Q: What surface of the target does the binder cover?

A: Mostly a proline-rich loop near the C-terminus, plus a neighbouring patch of strand and loop. The target is the UPF0235 protein ThidrDRAFT_2115 from Gammaproteobacteria. All structures and binding effects here are computed, not measured.

Q: The target sequence is: MGWYRWNGADLELSLRVQPRAPKDTFDGPDPGGEHYRVRIKAPPVDGKGNDALRRFVAKSFGVAPSRIEIIGGEHARYKRLRIQEPKSFPIPIDPA

The starting minibinder, our first template, is: SPPRFADMTPAQKRRFRRGLPDQRRNSEQFVREFREGKLPGQTERTVEAFRRMMERLEEALRS

In silico complex, binder last:
Amino acid sequence: MGWYRWNGADLELSLRVQPRAPKDTFDGPDPGGEHYRVRIKAPPVDGKGNDALRRFVAKSFGVAPSRIEIIGGEHARYKRLRIQEPKSFPIPIDPA
Amino acid sequence: SPPRFADMTPAQKRRFRRGLPDQRRNSEQFVREFREGKLPGQTERTVEAFRRMMERLEEALRS
Repeated sequence: MGWYRWNGADLELSLRVQPRAPKDTFDGPDPGGEHYRVRIKAPPVDGKGNDALRRFVAKSFGVAPSRIEIIGGEHARYKRLRIQEPKSFPIPIDPA
Repeated sequence: SPPRFADMTPAQKRRFRRGLPDQRRNSEQFVREFREGKLPGQTERTVEAFRRMMERLEEALRS
């Protein structure tokens, strides 16, 4: 599946983010499997969506928000995130 | 290179097992939505690959 890869102990995710959702959810891969869909309860306003996404991913993967970095697509619907040493896996991640 | 499941410590395996109920629920919802026609553009190939990944993960955690 193309929507995640390991980089040492860090997990990189390729996400397709949909703002203005009724709640935060992980919704499964896009067609082709290159992005994992995420709905975020936040307005599509600069910074607010990214803050909500970071908090949701951090909580879901069991780490502090400071361990989540948006490494691509900061202002785009298609984003790449780095999660430092995730401790929980709310979606299927093959560890190797 | 990425860690392999077979090389995980017991603590690492417990962390993966802890998330398994949520993974199962989310995966079942995804497959159900596809079968109900609620995911236009989604392909059977991608859904089947995802389903197989879940099966491998569950098998690896069963021990």

What happens on changing binder glutamine 42 to leucine?

A: This loop residue hydrogen-bonds to the target's Pro29 backbone and touches Pro31. Predicted affinity decreases. The mutant has no reliable pose, so contacts cannot explain why.

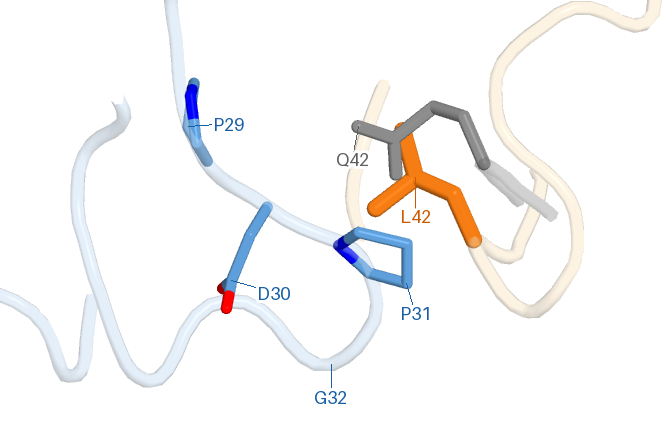
Glutamine 42 to leucine near target Pro29 and Pro31, with the old side chain gray, the new one orange and target residues blue. Each close-up shows one of several predicted models, with close polar atoms joined by dashes; only those that persist from model to model count as bonds in the text.

Q: And phenylalanine 16 to aspartate?

A: Phe16, in the first helix, lies against target Phe89, Ile93 and Pro95. Predicted affinity decreases sharply. The pose is uncertain, but a charge probably suits this greasy patch poorly.

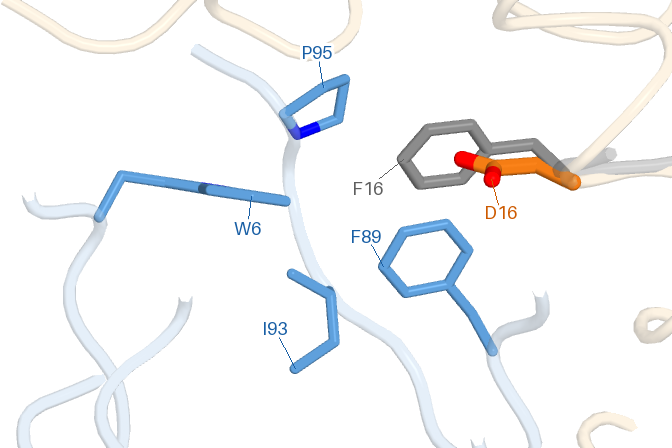
Phenylalanine 16 to aspartate, overlaid on the template's pose, near target Phe89, Ile93 and Pro95.

Q: What about glutamine 42 to tyrosine?

A: Replacing the glutamine beside target Pro29 and Pro31 decreases predicted affinity. No dependable pose emerges; the ring may be too bulky.

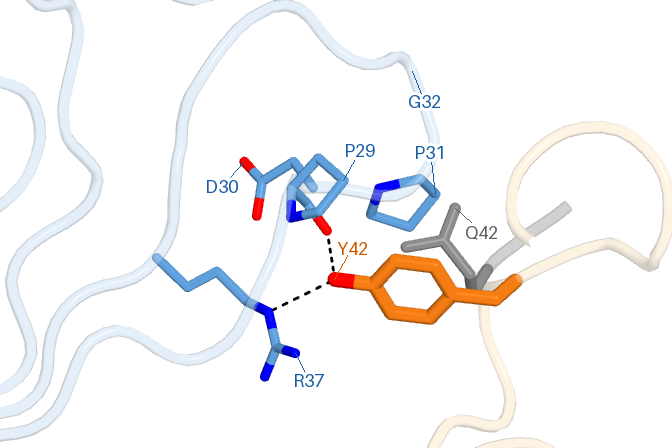
Glutamine 42 to tyrosine near target Pro29, Pro31 and Arg37.

Q: Phenylalanine 30 to histidine?

A: Phe30, in the first helix, covers target Gly28 and Pro29. There is a large decrease in predicted affinity, and the mutant cannot be placed reliably. A smaller, more polar ring presumably covers that surface less well.

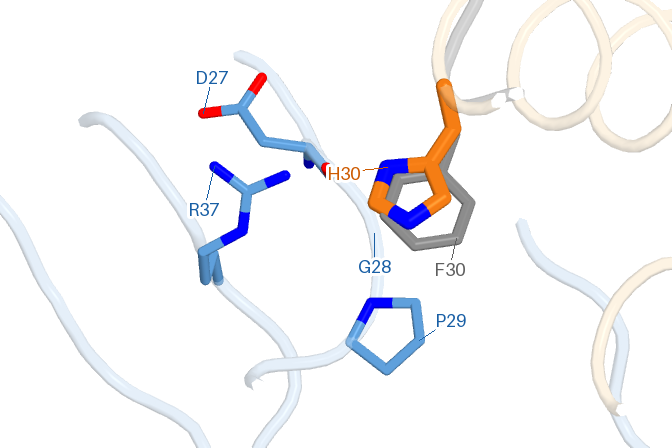
Phenylalanine 30 to histidine, overlaid on the template's pose, near target Gly28 and Pro29.

Q: Proline 3 to glycine?

A: Pro3, in the binder's opening loop, touches target Pro95. Predicted affinity increases, and this mutant becomes the template. Gly3 makes no lasting contact, but binder Arg4 now reaches target Asp94, and binder Met53 reaches Ile93 and Asp94. A more flexible backbone may let them settle there.

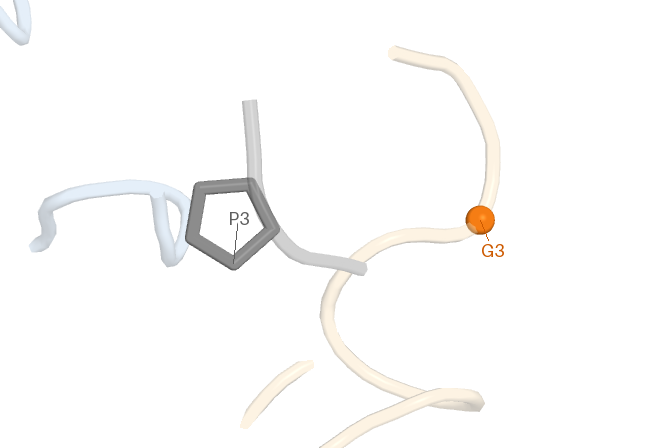
Proline 3 to glycine, with the old binder overlaid on the new pose and no target residue near enough to draw.

Q: How does phenylalanine 5 to arginine fare?

A: Phe5, in the same loop, rests on target Ile93, Asp94 and Pro95. Predicted affinity decreases. Arg5 finds no stable partner and the pose shifts, suggesting that the ring anchors this loop.

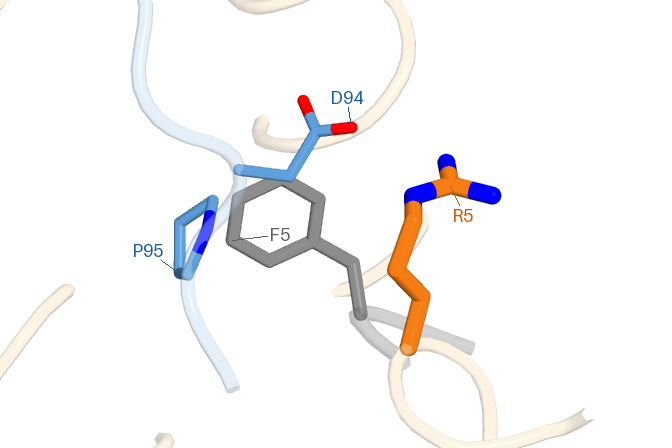
Phenylalanine 5 to arginine near target Asp94 and Pro95, with the old binder overlaid on the new pose.

Q: Glutamine 42 to methionine?

A: Gln42 still bonds to target Pro29 and touches Pro31. Predicted affinity is about unchanged, so the template stays. Met42 lies against target Asp30 and Pro31, while binder Arg4 and Gln23 each lose an interaction. A slender, flexible side chain can apparently manage without the hydrogen bond.

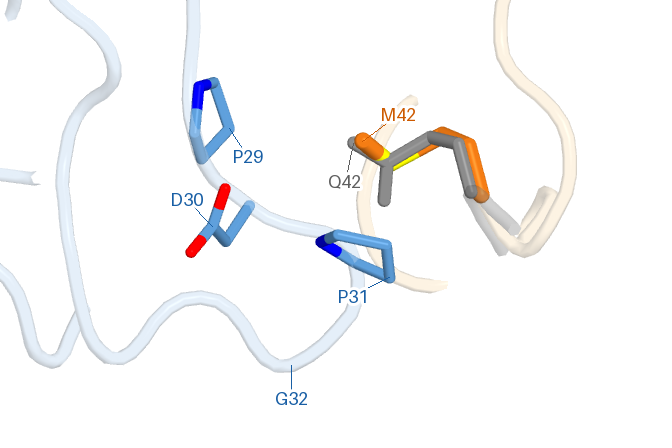
Glutamine 42 to methionine near target Pro29, Asp30 and Pro31.

Q: Arginine 56 to asparagine?

A: Arg56, in the second helix, has no persistent contact with the target. Predicted affinity decreases steeply, leaving no trustworthy pose. Contacts do not explain this; asparagine may weaken the helix, or the lost charge may matter.

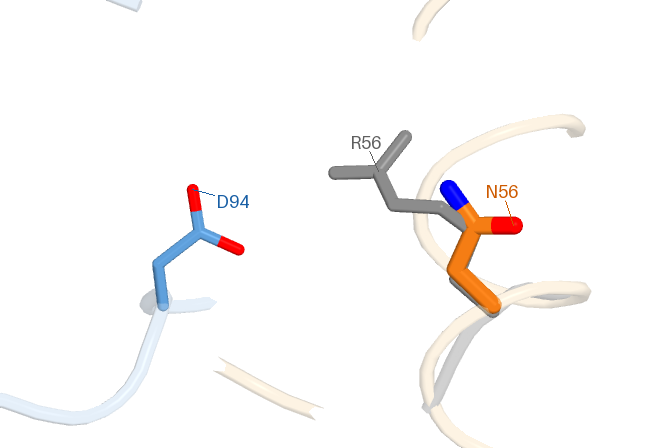
Arginine 56 to asparagine, overlaid on the template's pose, near target Asp94.

Q: What does phenylalanine 30 to tryptophan do?

A: Enlarging the ring over target Gly28 and Pro29 decreases predicted affinity. Trp30 keeps those contacts, and binder Glu33 gains a salt bridge to target Arg37. However, binder Thr46 leaves target Pro29 and binder Arg4 leaves Asp94, so the extra bulk may disturb packing elsewhere.

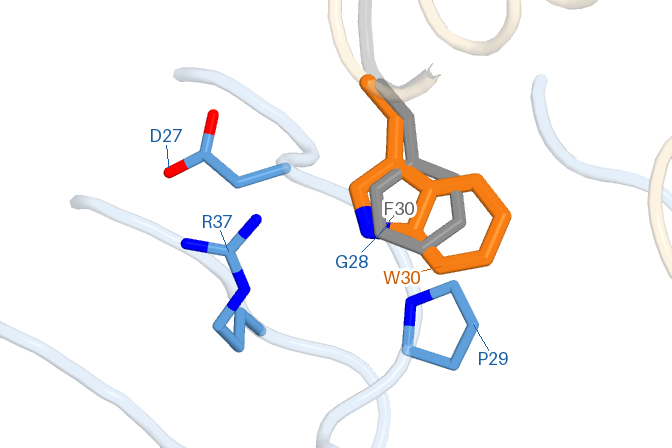
Phenylalanine 30 to tryptophan near target Gly28, Pro29 and Arg37.

Q: Phenylalanine 5 to histidine?

A: This swaps the ring resting on target Ile93, Asp94 and Pro95, and predicted affinity decreases. In an altered pose, His5 only grazes target Pro95 and Ala96. Hydrophobicity seems to matter here, beyond simply having a ring.

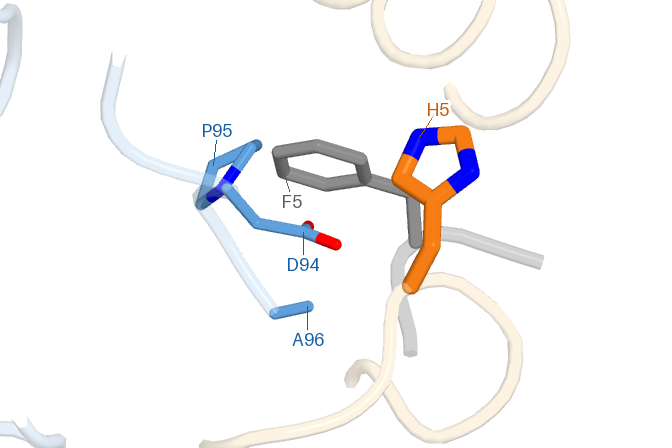
Phenylalanine 5 to histidine near target Asp94, Pro95 and Ala96, with the old binder overlaid on the new pose.

Q: Phenylalanine 16 to tyrosine?

A: Phe16 sits against target Phe89, Ile93 and Pro95. An increase in predicted affinity makes this mutant the template. Tyr16 keeps that packing and hydrogen-bonds to the Ile93 backbone, though binder Arg4 loses target Asp94. The likely benefit is a hydroxyl that satisfies a backbone group without sacrificing the ring.

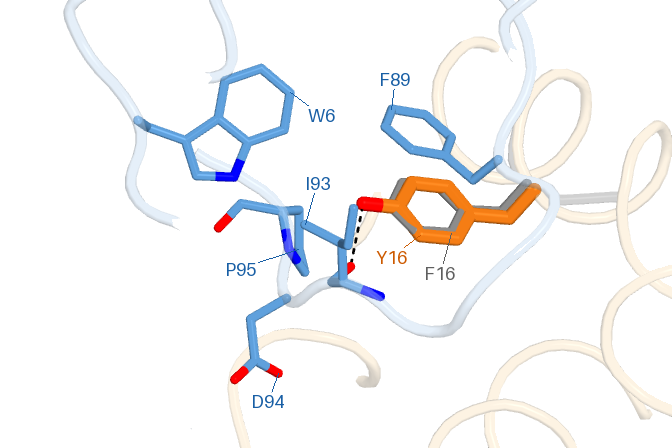
Phenylalanine 16 to tyrosine near target Phe89, Ile93 and Pro95.

Q: And glutamate 33 to leucine?

A: Glu33, in the first helix, just brushes target Arg37 and Arg39. Predicted affinity decreases. Leu33 has no lasting contact, and binder Phe50 loses target Met1. The acid may attract those arginines even without close contact.

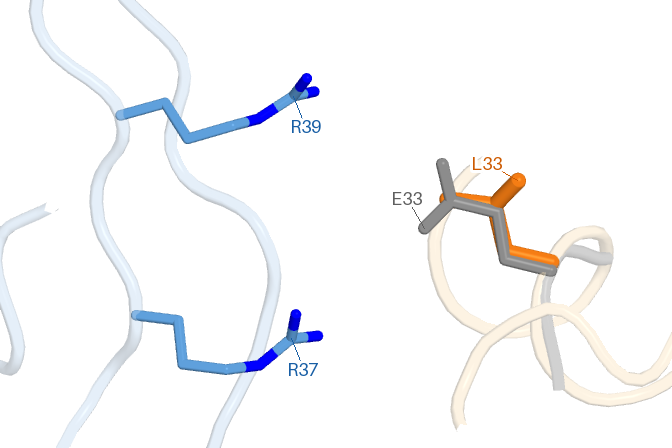
Glutamate 33 to leucine near target Arg37 and Arg39.

Q: What about glutamine 42 to tyrosine on this template?

A: Gln42 has the same target partners, Pro29 and Pro31. Predicted affinity decreases greatly. Tyr42 lies along target residues 29 to 31 and hydrogen-bonds to the Pro29 backbone and Arg37. But binder Thr46 loses target Pro29, and binder Phe50 loses Met1 and Tyr36. The ring seems to gain contacts at the second helix's expense.

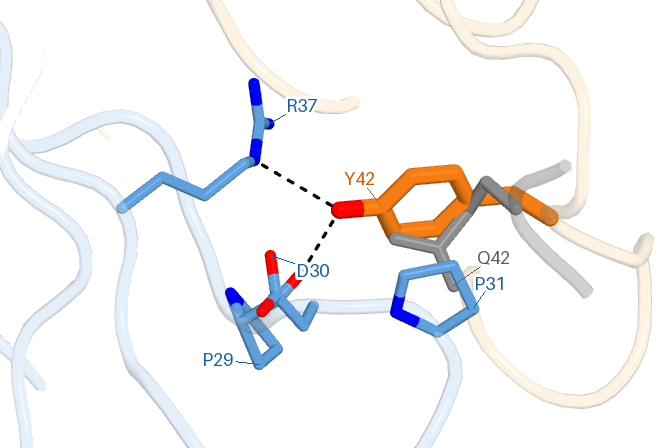
Glutamine 42 to tyrosine near target Pro29, Asp30, Pro31 and Arg37.

Q: Arginine 15 to tyrosine?

A: Arg15, in the first helix, leans on target Lys87 and Phe89. Predicted affinity holds roughly level, and the change is not kept. Tyr15 touches the same residues, so packing may count for more than charge here.

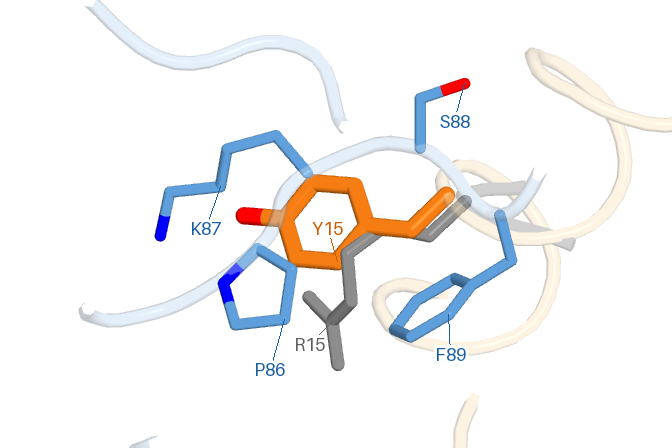
Arginine 15 to tyrosine near target Lys87 and Phe89.

Q: Methionine 53 to tyrosine?

A: Met53, in the second helix, touches target Tyr4, Pro92, Ile93 and Asp94. Predicted affinity increases greatly, giving a new template. Tyr53 rests on Pro92 and Ile93 and hydrogen-bonds to the Ile93 backbone. Binder Gln29 gains a hydrogen bond to target Asp27, while binder Phe5 and Tyr16 give up some packing. A rigid ring with a hydroxyl probably holds this loop better than flexible methionine.

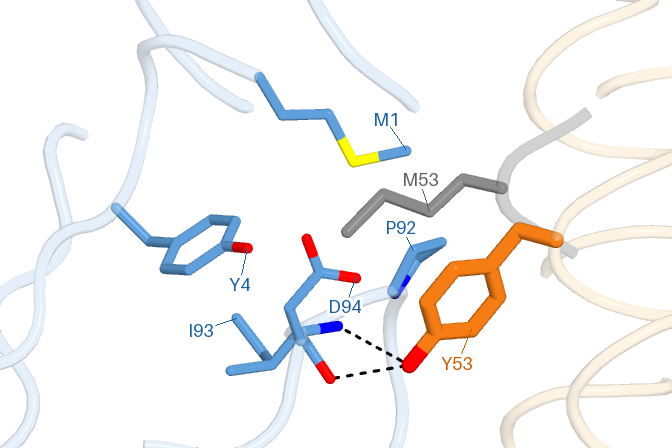
Methionine 53 to tyrosine near target Tyr4, Pro92, Ile93 and Asp94.

Q: Glutamine 42 to phenylalanine?

A: Here Gln42 just bonds to the target's Pro29 backbone. The change brings a large decrease in predicted affinity. Phe42 covers target Pro29, Asp30 and Pro31 without that bond, and binder Gln29 loses its bond to target Asp27. Again, bulk looks like the problem.

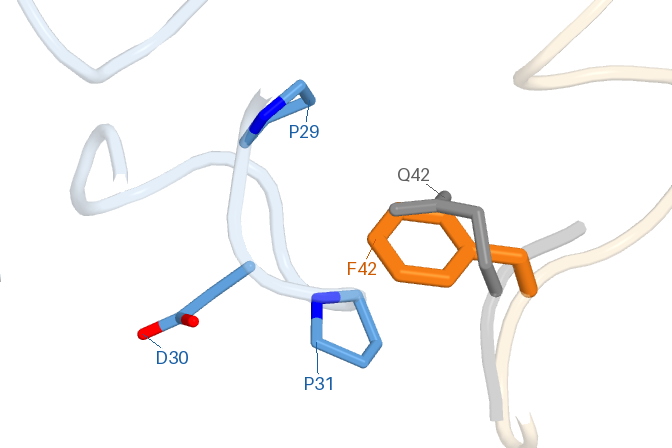
Glutamine 42 to phenylalanine near target Pro29, Asp30 and Pro31.

Q: Tyrosine 16 to leucine?

A: Tyr16 contacts target Phe89 and Pro95 and bonds to the Ile93 backbone. Predicted affinity decreases sharply. Leu16 scarcely reaches these residues, and binder Tyr53 loses its packing against Ile93. Hydrophobicity alone seems insufficient without the ring's reach.

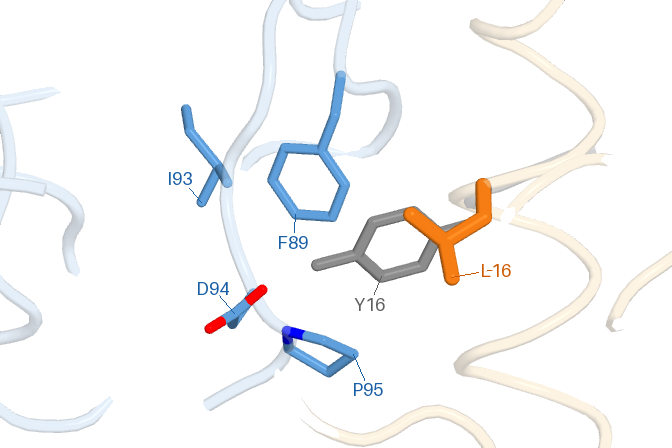
Tyrosine 16 to leucine near target Phe89, Ile93 and Pro95.

Q: Which design comes out best?

A: The one combining proline 3 to glycine, phenylalanine 16 to tyrosine and methionine 53 to tyrosine. Its predicted affinity is far above the start's, and its interface is modelled with confidence.

Its sequence is: SPGRFADMTPAQKRRYRRGLPDQRRNSEQFVREFREGKLPGQTERTVEAFRRYMERLEEALRS

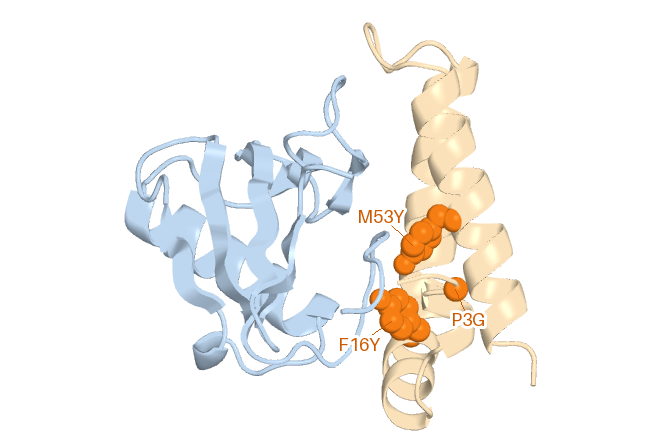
The final complex, with the target pale blue, the binder pale orange and side chains that differ from the start as orange spheres.

Q: So what does this target want from a binder?

A: The predictions favor tyrosines at binder positions 16 and 53, packing against the proline-rich loop and hydrogen-bonding to the target's Ile93 backbone. They favor phenylalanine at 5 and 30, over target Pro95 and Pro29 respectively, and glycine over proline at 3. Position 42 does best with slender glutamine or methionine.

They disfavor leucine or aromatic rings at 42, non-aromatic residues at 16, polar replacements at 5, and histidine or tryptophan at 30. They also favor keeping binder Glu33 and Arg56, although neither makes firm contact with the target.